# Designing a minibinder against proline dipeptidase

The target is proline dipeptidase from Bacteria candidate phyla.

Target sequence: MIDWGVRYKGYVSDMTRTIAIGKPPSRLIKIYEIVREAQTLACEKAKAGMTGAELDAICRDYISQKGFGKYFIHSTGHGIGMEIHELPVIAPKHNAPLPVGSVITCEPGIYIPNLGGARIEDSLVLTAKGAINLSKMVSKKLLVL

Starting binder: VVMVILSGLKYLEVKSVRKLPNGRYLLTLKAAFPYDEDDDDDEPRIRRIEVDKNGRPYLVSVQ

Backbone model:
């Protein structure tokens, strides 16, 4: 199993999931769904040869189009498993193409002060034709406990 | 409602939640975390996590 074989320090599958304890109000459900769709679109479109800026824009433009751009306050992702000072960044103005075999995170988030936030993160291995999603076995459905 | 963001995972399955007398929540998870000092392999283990009123998680135990 790929996720079980991707481990530590130099090569880490990095995953985030957001869950709710108690019934979320409609605005939190809305931001969760926006984060999930943005994250899913980027994971589906990612491939080697894209730049960090191009990949980030998939998430950032979607979230901004939905009216929540100011609450998406960090990069879409970064490289993992390499020397930390040389890791690629999935963010605006990062214009170097990502090579085949890059391992990156895709982790958009929306955080509304005094209300709550959501982030969904998968790890992707970029190929010439797309991406292998190392985190896909864990559902992105909002779990309400 | 408490929105809980669980990061640094390799695997996650939520087993149960219980409200504690002090108003916190106890989550029982099957999860693997790369930086857990008590779990040096990639194998998911049963973990108990307390969550405060702000959604902040604290590891309590690993089985």
């Amino acid at each position: 199993m790929i996720d079980w074989g991707v481990r530590y320090k130099g090569y880490v599958s990095d995953m985030t999931r957001t869950i709710a304890i108690g019934k979320p109000p409609s605005r939190l459900i809305k931001i969760y769904e926006i984060v999930r769709e943005a994250q899913t679109l980027a994971c589906e479109k990612a491939k080697a040869g894209m730049t960090g800026a191009e990949l980030d824009a998939i998430c950032r433009d979607y979230i901004s189009q939905k009216g929540f751009g100011k609450y998406f306050i960090h990069s879409t992702g970064h490289g993992i498993g390499m020397e930390i000072h040389e890791l690629p960044v999935i963010a605006p103005k990062h214009n170097a193409p990502l090579p085949v075999g890059s391992v990156i995170t895709c982790e958009p988030g929306i955080y509304i002060p005094n209300l709550g936030g959501a982030r969904i993160e998968d790890s992707l291995v970029l190929t010439a034709k797309g991406a292998i999603n190392l985190s896909k076995m864990v559902s992105k459905k909002l779990l309400v406990l | 409602v408490v929105m809980v963001i669980l990061s640094g995972l390799k695997y996650l399955e939520v087993k149960s939640v219980r409200k504690l007398p002090n108003g916190r929540y106890l989550l029982t998870l099957k999860a693997a975390f790369p930086y857990d000092e008590d779990d040096d392999d990639d194998e998911p283990r049963i973990r108990r996590i307390e969550v405060d009123k702000n959604g902040r998680p604290y590891l309590v135990s690993v089985q």

All structures and binding outcomes here are computed, and none has been measured.

## Step 1: L9I, V17T

With L9I and V17T, the binder is predicted to hold the target far less firmly. In the starting design, which remains the running best, binder L9 makes a backbone hydrogen bond and side-chain contact with target M15, while binder V17 rests on target I21 and L145. The variant has no reliable pose, so we cannot tell which replacement is responsible.

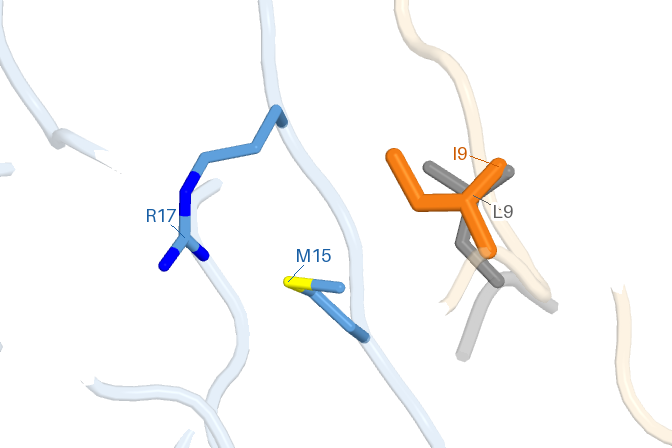
L9I near target M15 and R17, with the old side chain gray, the new one orange and target residues blue. Throughout, dashed lines are the polar contacts of just the one model drawn; the description keeps to bonds found in a majority of the models.

## Step 2: V1F, I5E, K10R

Change: V1F, I5E and K10R. Predicted effect on the binder's hold: tighter. F1 keeps valine's contacts with the target's G22–P25 loop and also reaches L28. On the binder's first strand, E5 trades nonpolar packing for a hydrogen bond to target Y111 and a salt bridge with R119. Binder R10 only grazes the target. All three carry forward, with no individual credit.

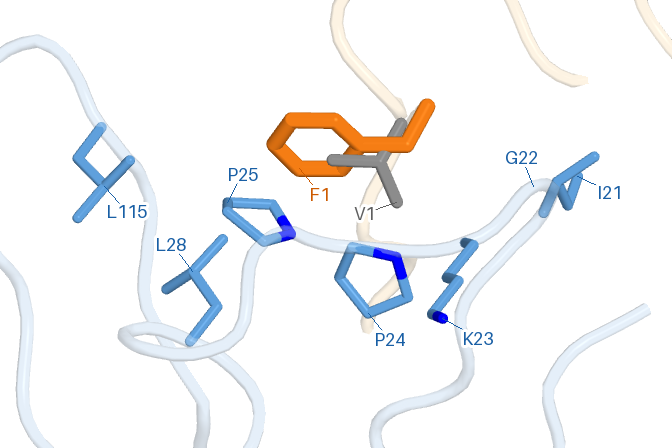
V1F beside target G22–P25 and L28.

## Step 3: F1E, Y11F

If the binder undergoes F1E and Y11F, its complex should form far less readily, by prediction. E1 makes backbone hydrogen bonds to target I21 and G22 but abandons the loop packing, plausibly because a carboxylate suits prolines and leucine poorly. Binder position 11 brushes target M15 and V138 either way.

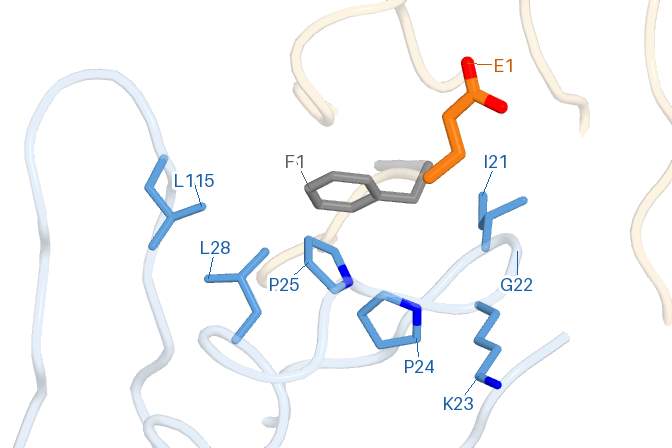
F1E beside target I21–P25 and L28.

## Step 4: P34V, D39P

Variant P34V/D39P is modelled as an improved binder and becomes the running best. Binder loop position 34 moves from target V12 and S13 to D14, while position 39 makes no lasting contact. Binder E5 gains packing on target T16 and R119, and L27 on I19, so the benefit may be indirect.

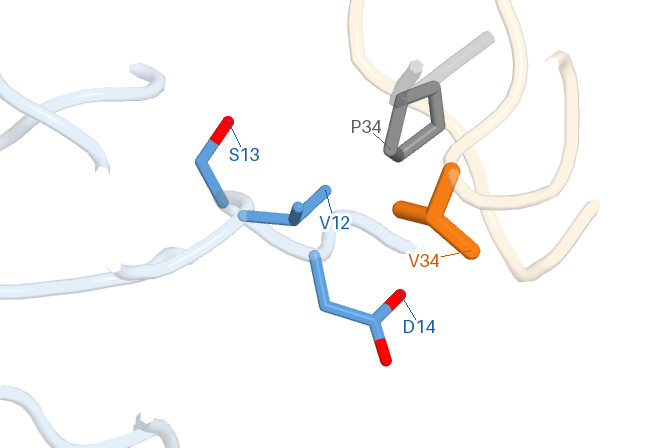
P34V near target V12, S13 and D14.

## Step 5: F1Y, V4I, E5G

For the F1Y/V4I/E5G variant, we'd expect weaker binding than the running best's. Y1 hydrogen-bonds to the target's L115 backbone but leaves G22 and K23, and I4 keeps valine's contacts. G5 gives up target T16, Y111 and R119. Glycine, with no side chain and little preference for strands, is a plausible cause.

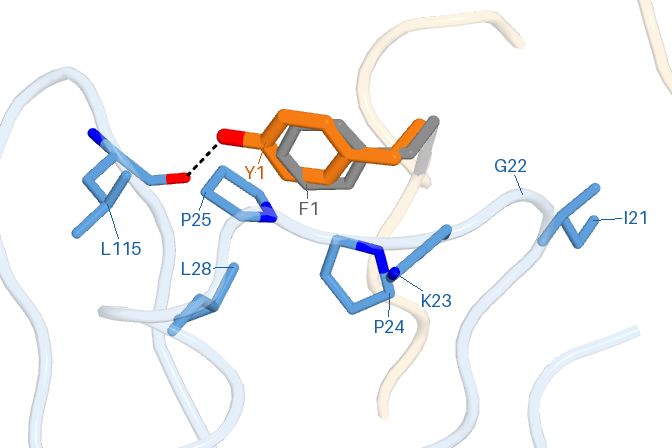
F1Y near target P24, P25, L28 and L115.

## Step 6: R10A, Y11F, D42W

The R10A/Y11F/D42W variant, built from the running best, is the weaker binder in the prediction. A10 loses target V12, F11 moves from target M137 to R17 and V138, and W42 stays off the interface. Nearby, binder S7 loses its hydrogen bond to target R119 and L9 releases M15, suggesting a disturbed turn.

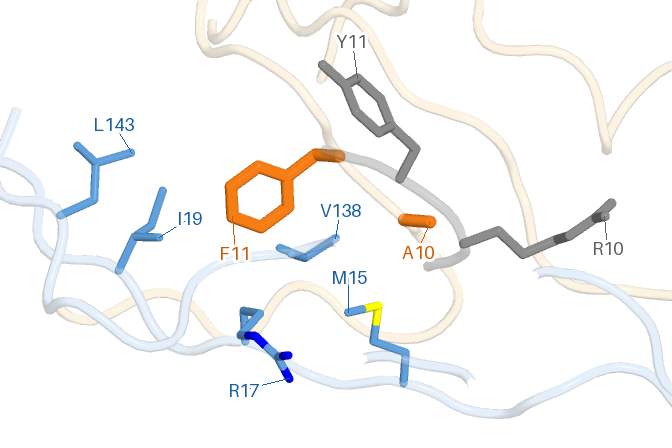
Y11F and R10A near target M15, R17 and V138, with the old binder superimposed on the new pose.

## Step 7: Y11F, V14P, Y25K

With Y11F, V14P and Y25K, the modelled binder holds the target much less firmly. F11 leaves target M137. P14 still touches target L143 and L145, and K25 still touches I21. Those contacts explain little, but proline lacks a backbone NH and may distort the binder's second strand.

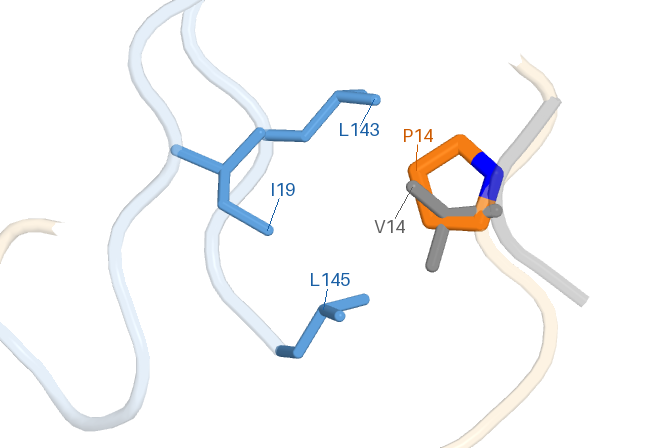
V14P near target I19, L143 and L145.

## Step 8: F1V, E5I

Change: F1V and E5I. Computed effect on the hold: about the same, so the running best stays. V1 loses target L28 but keeps the loop. I5 replaces the polar bonds with packing on target Y111, A118 and R119. Undoing these two replacements from step 2 costs little, so neither the ring nor the salt bridge appears essential.

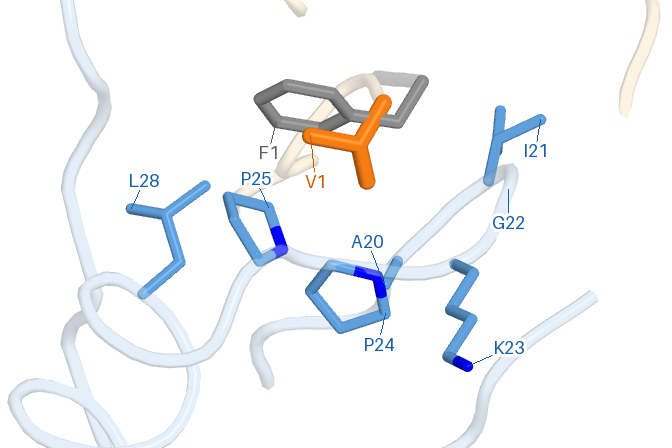
F1V beside target G22–P25 and L28.

## Step 9: V17A, E43R, I49F

If the binder undergoes V17A, E43R and I49F, its complex is predicted to form more readily, and all three carry forward. A17 retains target I21 and L145, while R43 and F49 have no persistent target contact. Binder L6 and V14 now reach target I19. The smaller alanine may let the surfaces settle closer, though it is not tested alone.

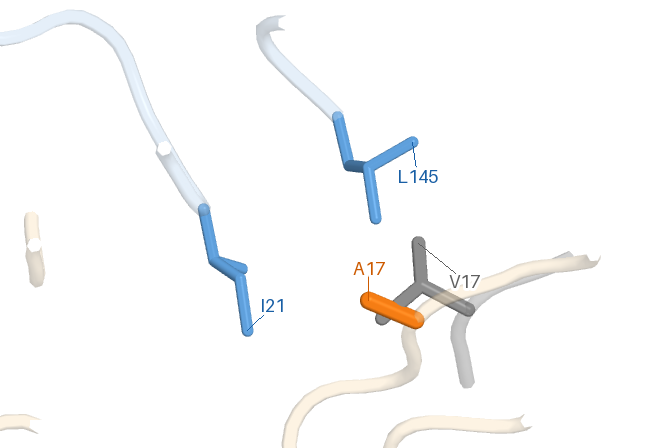
V17A beside target I21 and L145.

## Step 10: E5S, L6A, L12F

Variant E5S/L6A/L12F is predicted to be a severely compromised binder. S5 hydrogen-bonds to target T18 but loses Y111 and R119. A6 keeps its backbone bond to target R17, yet both it and binder V4 lose packing on I19. F12 spreads onto target I19 and V138, apparently without compensating.

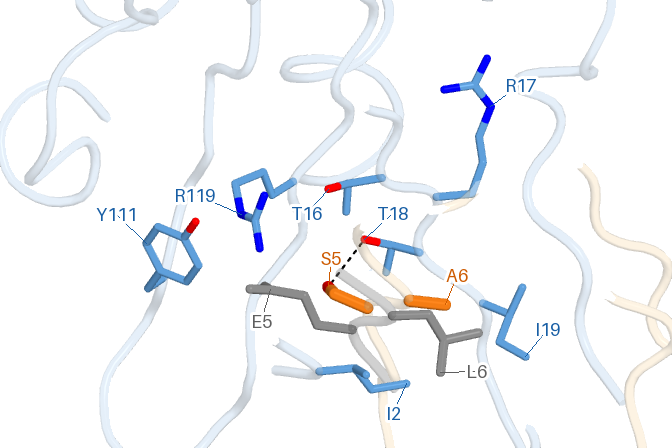
E5S and L6A near target T16–I19, Y111 and R119.

## Step 11: L9R, Y25E

For the L9R/Y25E variant, we'd expect binding far weaker than the running best's. No dependable pose emerges. Both replacements put charges where the binder met nonpolar side chains, L9 at target M15 and Y25 at target I21, and burying either charge is probably costly.

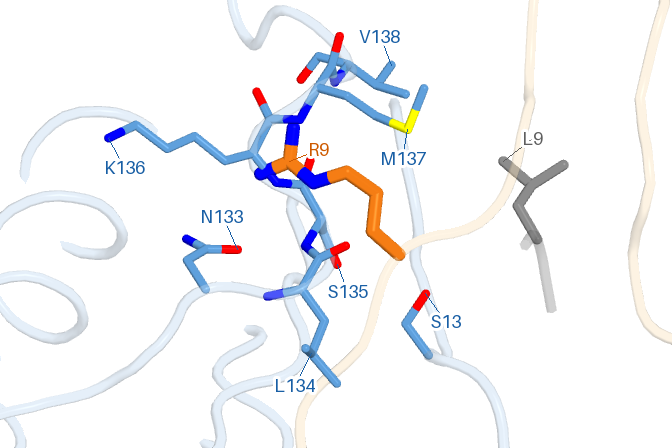
L9R near target S13 and N133–V138, with the variant placed on the earlier design's pose.

## Step 12: E5Y, Y11R

Built from the running best, E5Y/Y11R is by far the weaker predicted binder. Y5 lies against target T18, Y111 and G117–R119 and hydrogen-bonds to the G117 backbone. However, R11 leaves target M137, the pose shifts, and binder S7 and L9 lose their bonds to target R119 and M15. A well-packed residue does not guarantee a better interface.

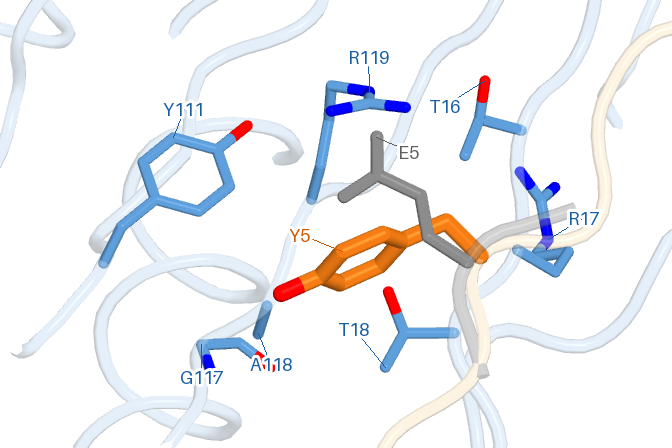
E5Y near target T18, Y111 and G117–R119.

## Step 13: F1V, K30F, Y58R

With F1V, K30F and Y58R, the binder is predicted to hold the target about as firmly, and the running best is kept. V1 again covers the target loop without reaching L28, and binder positions 30 and 58 stay clear of the interface. A salt bridge appears between binder D42 and target R7, with no evident net gain.

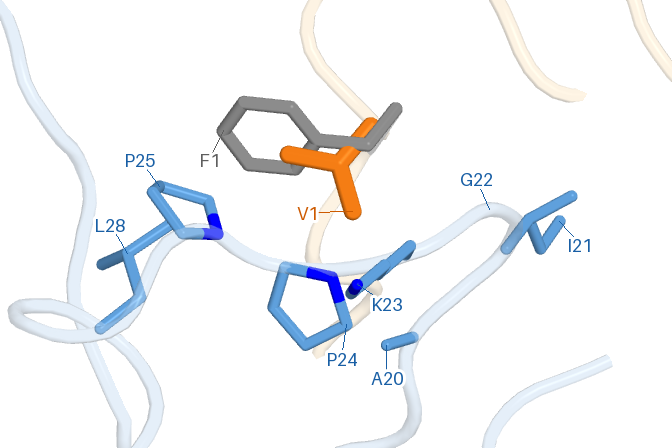
F1V next to target G22–P25 and L28.

## Step 14: E5N, L12Y, L27E

Change: E5N, L12Y and L27E. Predicted effect on the hold: much looser, with no trustworthy pose. N5 cannot form the salt bridge to target R119, though step 8 suggests that is tolerable. Likelier problems are the added bulk where binder L12 met target R17, and the charge where binder L27 met target I19.

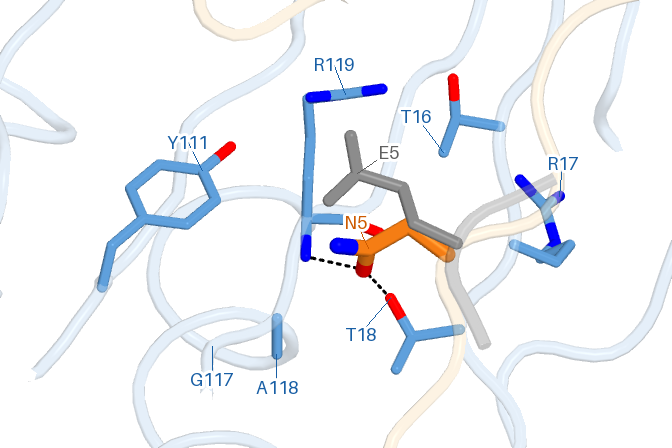
E5N near target T16, Y111 and R119.

## Step 15: F1E, L9N, S16D

If the binder undergoes F1E, L9N and S16D, we expect its complex to form far less readily. The pose is too uncertain to read. Binder S16 only skimmed target L145, whereas F1 covered the target loop and L9 met M15, so making those two polar is the likelier cost.

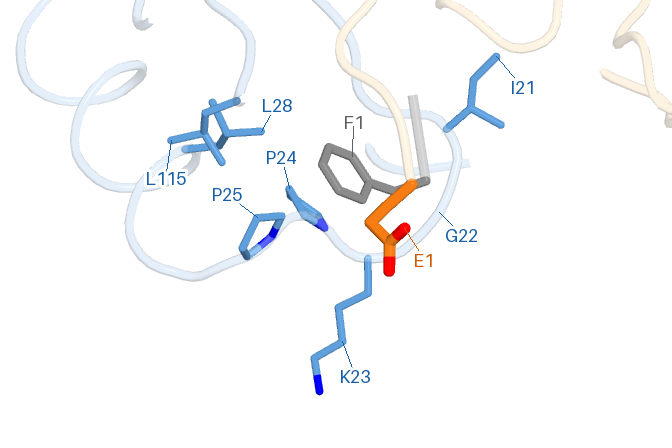
F1E near target G22–P25 and L28.

## Step 16: R10Q, L12V

Variant R10Q/L12V is modelled as a badly compromised binder. Q10 loses target V12, the shorter V12 of the binder loses target R17, and the pose shifts. Binder Y35 gains a hydrogen bond to target D14, but the first strand loses packing on target I19 and T16. Even conservative-looking replacements may unseat this region.

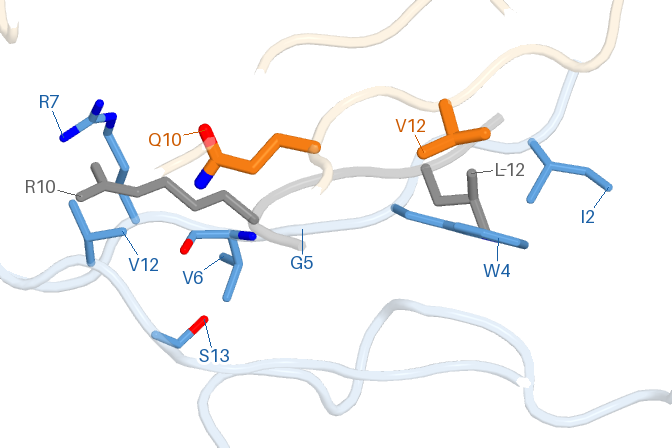
R10Q and L12V near target W4–R7, V12 and S13.

## Step 17: L6R, V14A

For the L6R/V14A variant, we'd expect far weaker binding than the running best's. No credible pose is found. Binder L6 and V14 both covered target I19, with V14 also meeting L143 and L145. Adding charge and removing bulk probably spoils this shared nonpolar patch.

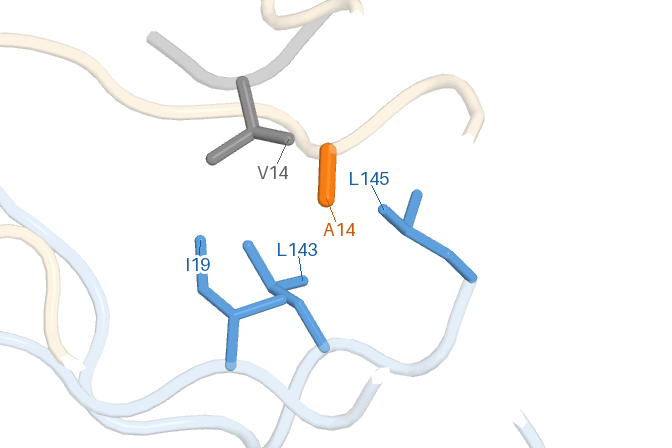
V14A near target I19, L143 and L145.

## What this target wants from a binder

The overall best comes from step 9 and carries V1F, I5E, K10R, V17A, P34V, D39P, E43R and I49F. It has a confidently modelled interface and is predicted to bind far better than the start.

Final binder: FVMVELSGLRYLEVKSARKLPNGRYLLTLKAAFVYDEDPDDDRPRIRRFEVDKNGRPYLVSVQ

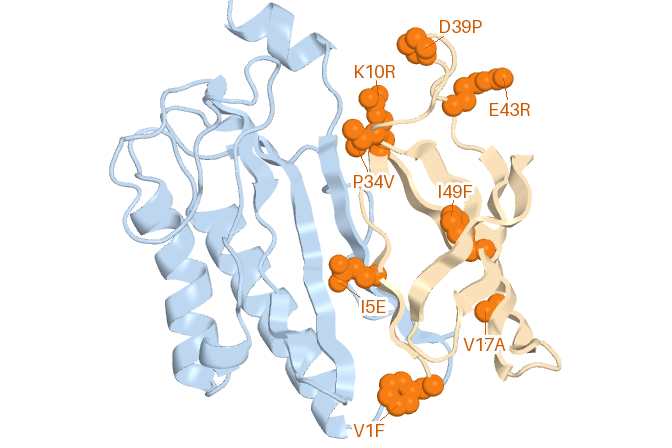
The final complex, with the target pale blue, the binder pale orange and side chains changed from the start as orange spheres.

Every step combines replacements, so preferences at single positions are inferences. The predictions favor extending the target's sheet: binder V2, V4, L6, G8 and L9 make backbone hydrogen bonds along target I21, I19, R17 and M15.

They also favor nonpolar cover for target I19, I21, L143 and L145, supplied by binder V4, L6, V14, Y25, L27 and a small A17. Binder position 1 suits phenylalanine or valine against the target's G22–P25 loop. Position 5 accepts glutamate or isoleucine beside target Y111 and R119.

Around the binder's turn, the predictions favor keeping S7 bonded to target T16 and R119, with L9 on M15, R10 on V12, Y11 on M137 and L12 on R17. Every variant of the running best that alters L9, R10, Y11 or L12 fares worse, except the one introducing R10 itself. The predictions argue against charges on the nonpolar contacts, glycine or proline within the contacting strands, and new contacts gained at the expense of the backbone pairing.